# Designing a nanobody against a type VI secretion-associated protein

The target is a type VI secretion-associated protein from Pseudomonadota, possibly a single domain of it. Its site combines helical residues, including Q48, L52 and L119, with a strand region around V78 and Y84 and neighboring loops. All structures and outcomes here come from computational prediction and may not reflect real binding.

Target sequence: MSCGLFGKLPAKRDFIALNAPAAFLKVYEAWLQGGLTASRLALAGRWQEAFLNAPIWRFWIGQGLCGQAVAGAFMPSVDGVGRYFPLTVFALAQPGGAIPHPELDPQDAWYAGIEDFLLQALDPGASFEAVSEQLARLSAPNDALLAPPPQDMVRLSDGTIVTALDAAGFPARLAALRVEDHARAYAHSTCFWTVGGENFEPLALVGHGLPDPYLFAGLLTGHFDAFLEPGRAVS

Starting nanobody: EVQLVESGGGLVQAGGSLRLFCAASGFTVSDYIMAWLRQAPGKRREWVALIFLEGNTDYADSVKDRFTISRDNAKNTVSLQMNSLKPEDTAIYFCARVLFGRGPLWGQGTQVTVSS

Co-folded model of the target and the binder:
Amino acid sequence: MSCGLFGKLPAKRDFIALNAPAAFLKVYEAWLQGGLTASRLALAGRWQEAFLNAPIWRFWIGQGLCGQAVAGAFMPSVDGVGRYFPLTVFALAQPGGAIPHPELDPQDAWYAGIEDFLLQALDPGASFEAVSEQLARLSAPNDALLAPPPQDMVRLSDGTIVTALDAAGFPARLAALRVEDHARAYAHSTCFWTVGGENFEPLALVGHGLPDPYLFAGLLTGHFDAFLEPGRAVS
Amino acid sequence: EVQLVESGGGLVQAGGSLRLFCAASGFTVSDYIMAWLRQAPGKRREWVALIFLEGNTDYADSVKDRFTISRDNAKNTVSLQMNSLKPEDTAIYFCARVLFGRGPLWGQGTQVTVSS
């Protein structure tokens, strides 16, 4: 498993796509383009300031959305002629494999490593060739915590799971089932989160599907108040 | 150490011109995307102009066709030529080095005041 790279670099005038399968890009690029378009409408004259100040966002995408589970990070970037577009580094689960959901394995060292890669890719003097070599040296996310099912759990032919309860009770058992069948449980789930920056608070988005493109303005600003239900007070 | 020092601010009448200068030390300006930002009293700091690695430029709509960003690689400086100044251009102007993912680094700023 190798990491892929998609987006724009200051050293290049065109889009970069390395180790980026077409099935993944069809979904992911469409989401990015839609999000950028919607955010430009929402933020208008404030868009460039928001984009320039946006943090790195980490993500996990369930296998049901792009054909494979995806883990990665993206940050604001620009090409050599000043066209704004994010730079994304990512890893795809191998066919038949999985990338553990962050609830099972947070992969903190891996995410920190790909964030460092993104920052270095935008350093002055970084050549495309050097970036490509650094990308090839990135490790894959760890999948060692994928556990076999416990012996007291049985999956019936219709997909129903039968399991005993013990003294810890149903909530603990329900949590264990999510862990053991996490690829199915999270197949259409996404997590986007940032450790923030000096002027950007740490935040997380957890949801069903890729975020609505109109939420992209919140990924740039850290503010989601405009998307609250009308009349609901927030404190 | 990385430093950005702005100069050239002052008082100017509406319709006049002013040129701001930004002296950079600790790094080479042509290696980075460089910018000018401004902050008017009681308002948020806003982006004004950018110059990219290949020399292409981008401007806020409010200053387009009136302001010109440029750089002098030999002196390691960035400048902002401001023409047709309006009272709403009154602000502290900051030179910045753009750092995606971390936010820009900027200097102490220089005051520009445009009288009516």

Residues are numbered sequentially along each chain, without an antibody numbering scheme. Each variant is built on and compared with the template, the best design so far.

## The CDR1 and CDR2 surface

D31Q+D58F is a predicted loss for binding. In the template, the binder's D31 rests against target P124, and its D58 hydrogen-bonds to target Q48 and Y84. Phenylalanine cannot make those bonds, a plausible cost, but the variant has no reliable pose in which to assess either substitution. The template stands.

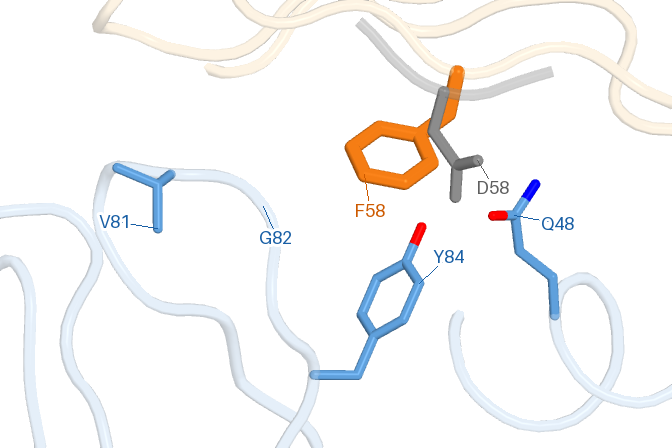
D58F near target Q48, G82 and Y84, with the old side chain gray, the new one orange and target residues blue. The close-ups each come from a single predicted structure, whose polar contacts are dashed; only those that persist from model to model count as bonds in the text.

With Y32H+L50V, the binder is expected to bind about as before. Histidine keeps the tyrosine's contact with target P124. The shorter valine gives up target L52 and only grazes Y84, while the binder's R102 gains a salt bridge to target D123. These changes may offset one another, and neither substitution is retained.

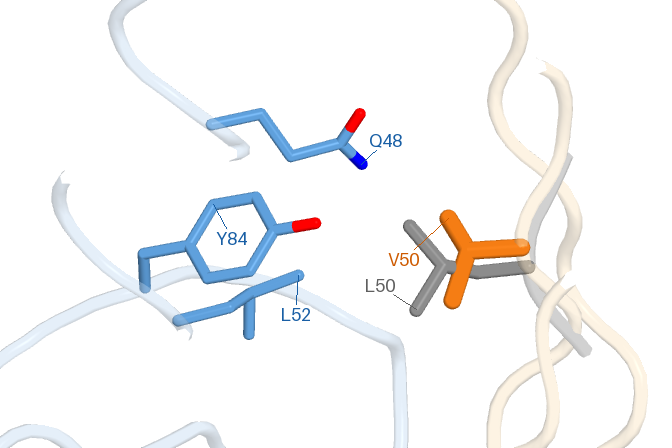
L50V with target Q48, L52 and Y84.

The modelled effect of L50I+D58Q is to raise affinity. Isoleucine trades the leucine's packing on target L52 for light contact with Q48, L52 and Y84. Glutamine keeps both of the aspartate's hydrogen bonds, adds one to the backbone of target G82 and lies against Y84. Its longer, neutral side chain can both donate and accept hydrogen bonds, which may suit this polar patch. The bridge from binder R102 to target D123 also appears. Both substitutions enter the template, their contributions unseparated.

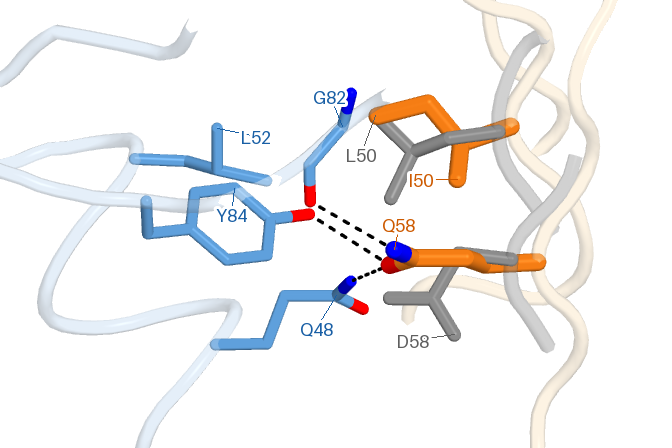
D58Q and L50I with target Q48, L52, G82 and Y84.

Q58D+R102Y counts as a computed loss for binding, and no dependable pose emerges. Aspartate lacks the amide that the binder's Q58 offers to the target backbone at G82. Tyrosine, in CDR3, cannot reproduce the arginine's salt bridge to target D123. Either change could be responsible, and both are discarded.

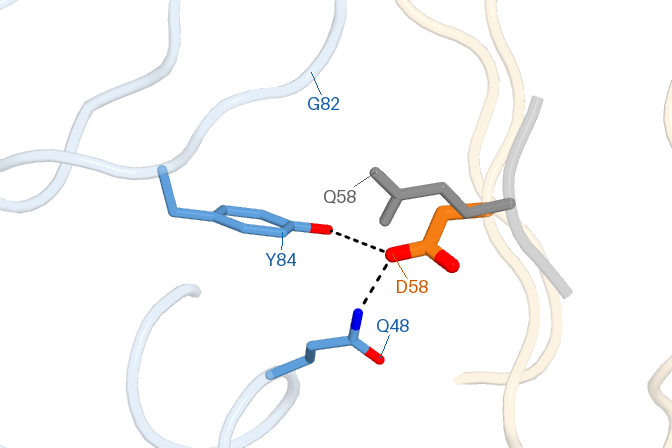
Q58D with target Q48, G82 and Y84.

Carrying D31E+F52R+L99I, the binder is predicted to bind more readily. Glutamate stays on target P124, and position 99 makes no lasting target contact before or after. At binder position 52, a ring lying on target V78, G82 and Y84 gives way to an arginine that hydrogen-bonds to the G82 backbone.

The pose also shifts. Binder V98 now meets target L52, and binder F100 extends its contacts to target F51 and Y84. The binder loses the salt bridges from its R44 and E54 to target E49 and R13, along with its L53 contact on target P10. Fuller nonpolar packing appears to outweigh these peripheral contacts. All three substitutions are carried forward.

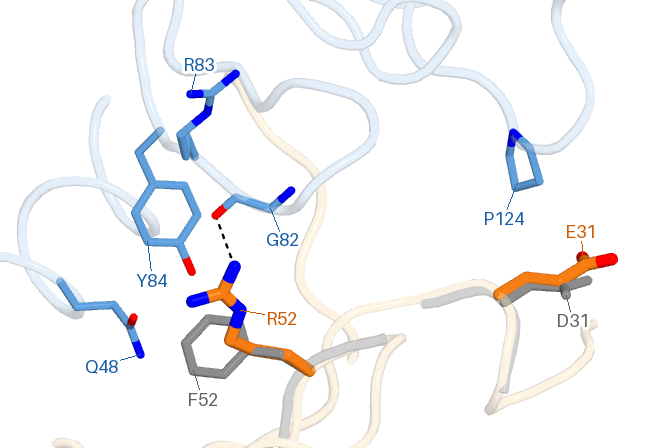
F52R and D31E near target Q48, G82, Y84 and P124, with the old binder laid onto the new pose.

## CDR3 and the surface around target L52

F100W+R102K is modelled to lower affinity sharply, leaving no credible pose. The template's F100 sits among target F51, L52, P76, S77, V78, Y84 and L122, a largely nonpolar pocket that may be too snug for tryptophan. Lysine preserves the charge of binder R102 but may fit differently against target L119. The pair is dropped.

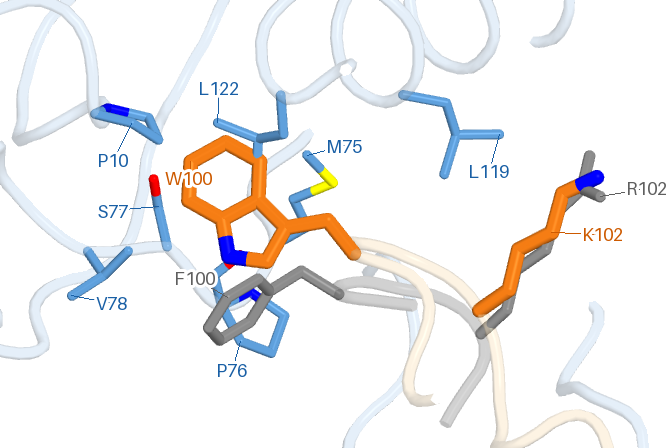
F100W and R102K laid onto the template's pose, near target P76, V78, L119 and L122.

E31S+Q58D+P104Q is a large predicted loss for binding. It alters three separate contacts: binder E31 on target P124, binder Q58 bonded to target Q48, and binder P104 on target N53. Two side chains shorten, and CDR3 loses a proline that may hold its shape. With no trustworthy pose, the cause remains open, and the template is kept.

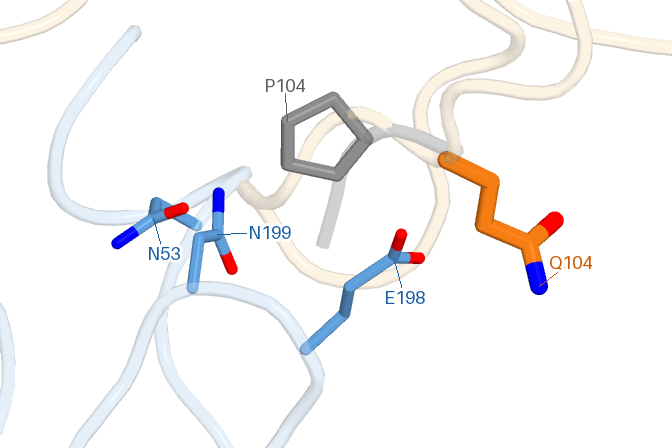
P104Q laid onto the template's pose, beside target N53, E198 and N199.

With I50R+R52H, the binder is expected to bind far less readily, and its placement becomes uncertain. Arginine brings a long, charged chain to where isoleucine fits against target Q48 and L52. Histidine may be too short to maintain the bond from binder position 52 to the target's G82 backbone. Neither is adopted.

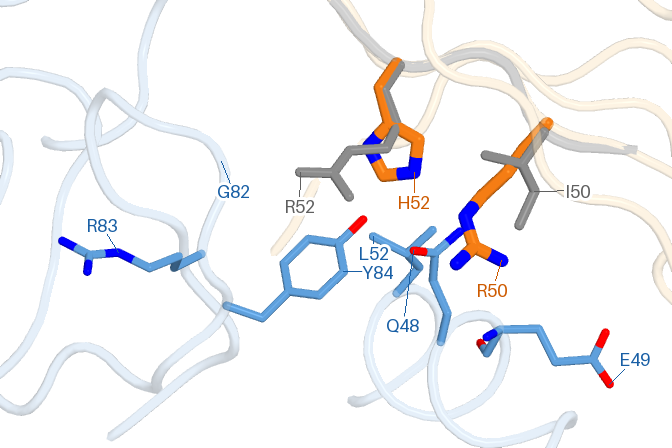
I50R and R52H laid onto the template's pose, among target Q48, L52, G82 and Y84.

I33V+R102K greatly lowers computed affinity and yields no convincing pose. Valine removes a carbon from a binder side chain that touches target L52, and lysine again replaces the arginine on target L119. R102K is common to two heavily penalized variants but is never tested alone, so its role is only suspected. The template is unchanged.

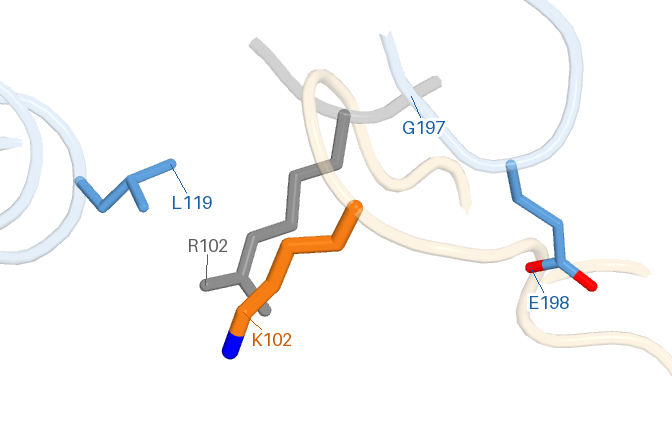
R102K laid onto the template's pose, near target L119, G197 and E198.

R102L is a predicted gain for binding. Leucine keeps the contact with target L119, the only one arginine makes in this template. Nearby, the backbone of binder P104 gains a hydrogen bond to target N199, while binder L105 leaves target E198. A compact, uncharged side chain probably suits L119 better and may let the loop settle. The gain belongs to this single substitution, which joins the template.

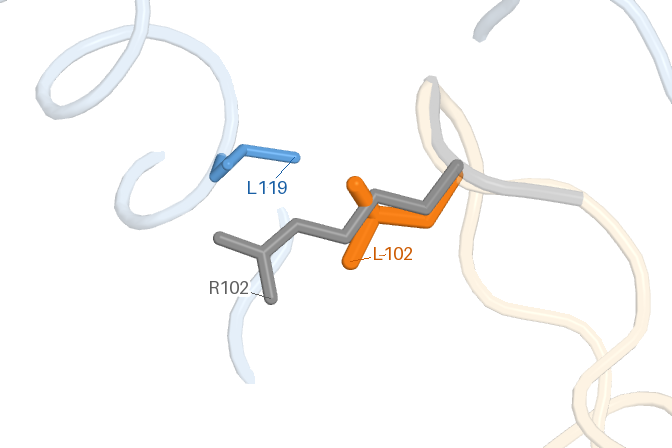
R102L against target L119.

## The borders of the nonpolar patch

Bearing Q58N+G103M, the binder is modelled to bind much less readily, with no well-defined pose. Asparagine shortens the side chain that bonds to target Q48. The binder's G103 brushes target L52, N53 and N199, so methionine may crowd them or restrict a turn that needs glycine's flexibility. Both substitutions are set aside.

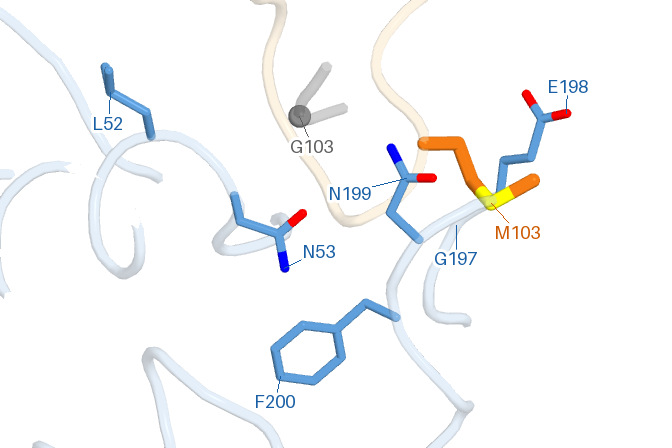
G103M laid onto the template's pose, near target L52, N53 and N199.

E31D+R52F causes a steep drop in predicted affinity. Both positions return to their starting residues. Aspartate still touches target P124, but phenylalanine exchanges the arginine's G82 backbone bond and Y84 contact for packing on target V78 and G82.

The pose shifts and recovers early contacts, including binder L53 on target P10 and the bridge from binder E54 to target R13. Meanwhile, binder I33 and V98 leave target L52, and binder F100 leaves target Y84. This suggests that the E31 and R52 pair supports the more closely packed pose, with arginine the likelier contributor because the contacts at its position change. The template keeps both.

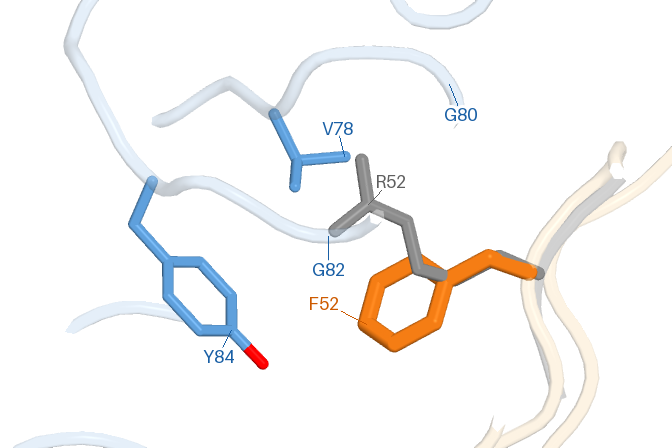
R52F near target V78, G80, G82 and Y84, with the old binder laid onto the new pose.

E31S+V98I+P104H is a large computed loss for binding, and no pose can be assigned with confidence. Serine may fall short of target P124, and isoleucine adds bulk where binder V98 already meets target L52. Histidine displaces the proline that lies on target N53 and N199 and bonds to N199 through its backbone. These effects cannot be separated, and none of the substitutions is kept.

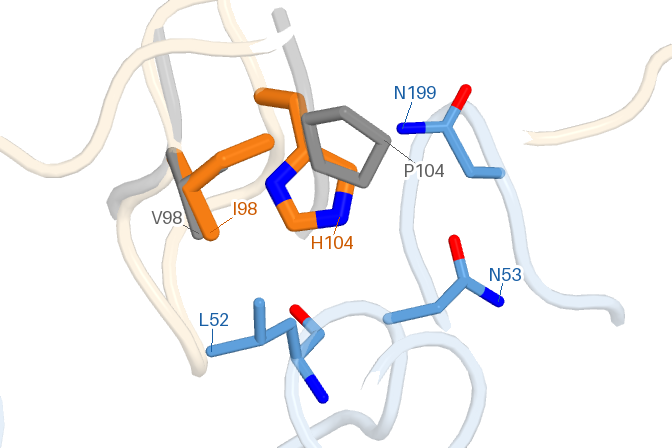
P104H and V98I laid onto the template's pose, near target L52, N53 and N199.

With I50A+Q58R+F100Y, the binder is expected to bind far less readily and again lacks a reliable pose. Alanine removes most of the side chain touching target Q48 and L52, while arginine replaces the amide bonded to Q48. Tyrosine brings a hydroxyl to the F100 pocket, where, like tryptophan, it may find too little room. The template stands.

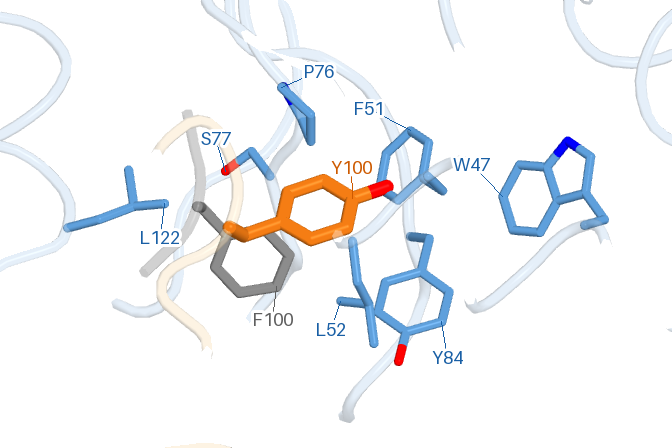
F100Y laid onto the template's pose, among target F51, L52, P76, Y84 and L122.

## The resulting interface

The best design carries D31E+L50I+F52R+D58Q+L99I+R102L. It is predicted to bind far better than the starting nanobody, although its modelled interface is only moderately confident.

Final sequence: EVQLVESGGGLVQAGGSLRLFCAASGFTVSEYIMAWLRQAPGKRREWVAIIRLEGNTQYADSVKDRFTISRDNAKNTVSLQMNSLKPEDTAIYFCARVIFGLGPLWGQGTQVTVSS

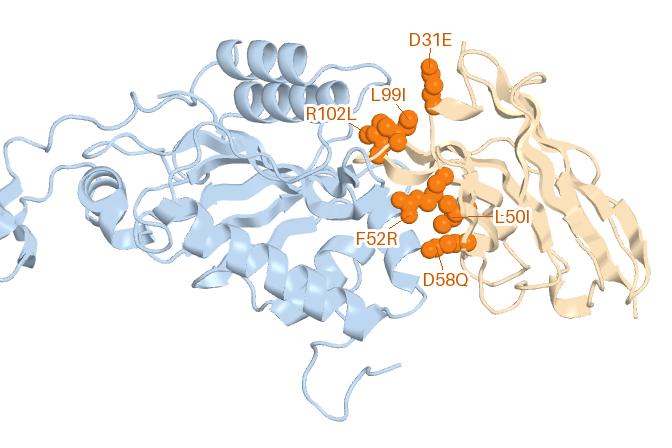
The final complex, with the target pale blue, the binder pale orange and side chains that differ from the start shown as orange spheres.

The predictions favor a nonpolar center. Binder F100 fills the pocket lined by target F51, P76, V78, Y84 and L122, while binder I33, W47, I50 and V98 surround target L52. Leucine at binder position 102 suits target L119, the only preference isolated by a single substitution.

At the borders, the models favor arginine at binder position 52 to reach the target's G82 backbone, glutamine at 58 for target Q48, and E31 with Y32 on target P124. In CDR3, the G101 backbone bonds to that of target I56, and G103 and P104 lie beside target N53 and N199.

The predictions argue against enlarging F100, placing a charge or a very small residue at 50, shortening Q58, or replacing G103 or P104, though each warning rests on combined substitutions. On this target, they favor close packing around L52 and well-placed hydrogen bonds over peripheral salt bridges.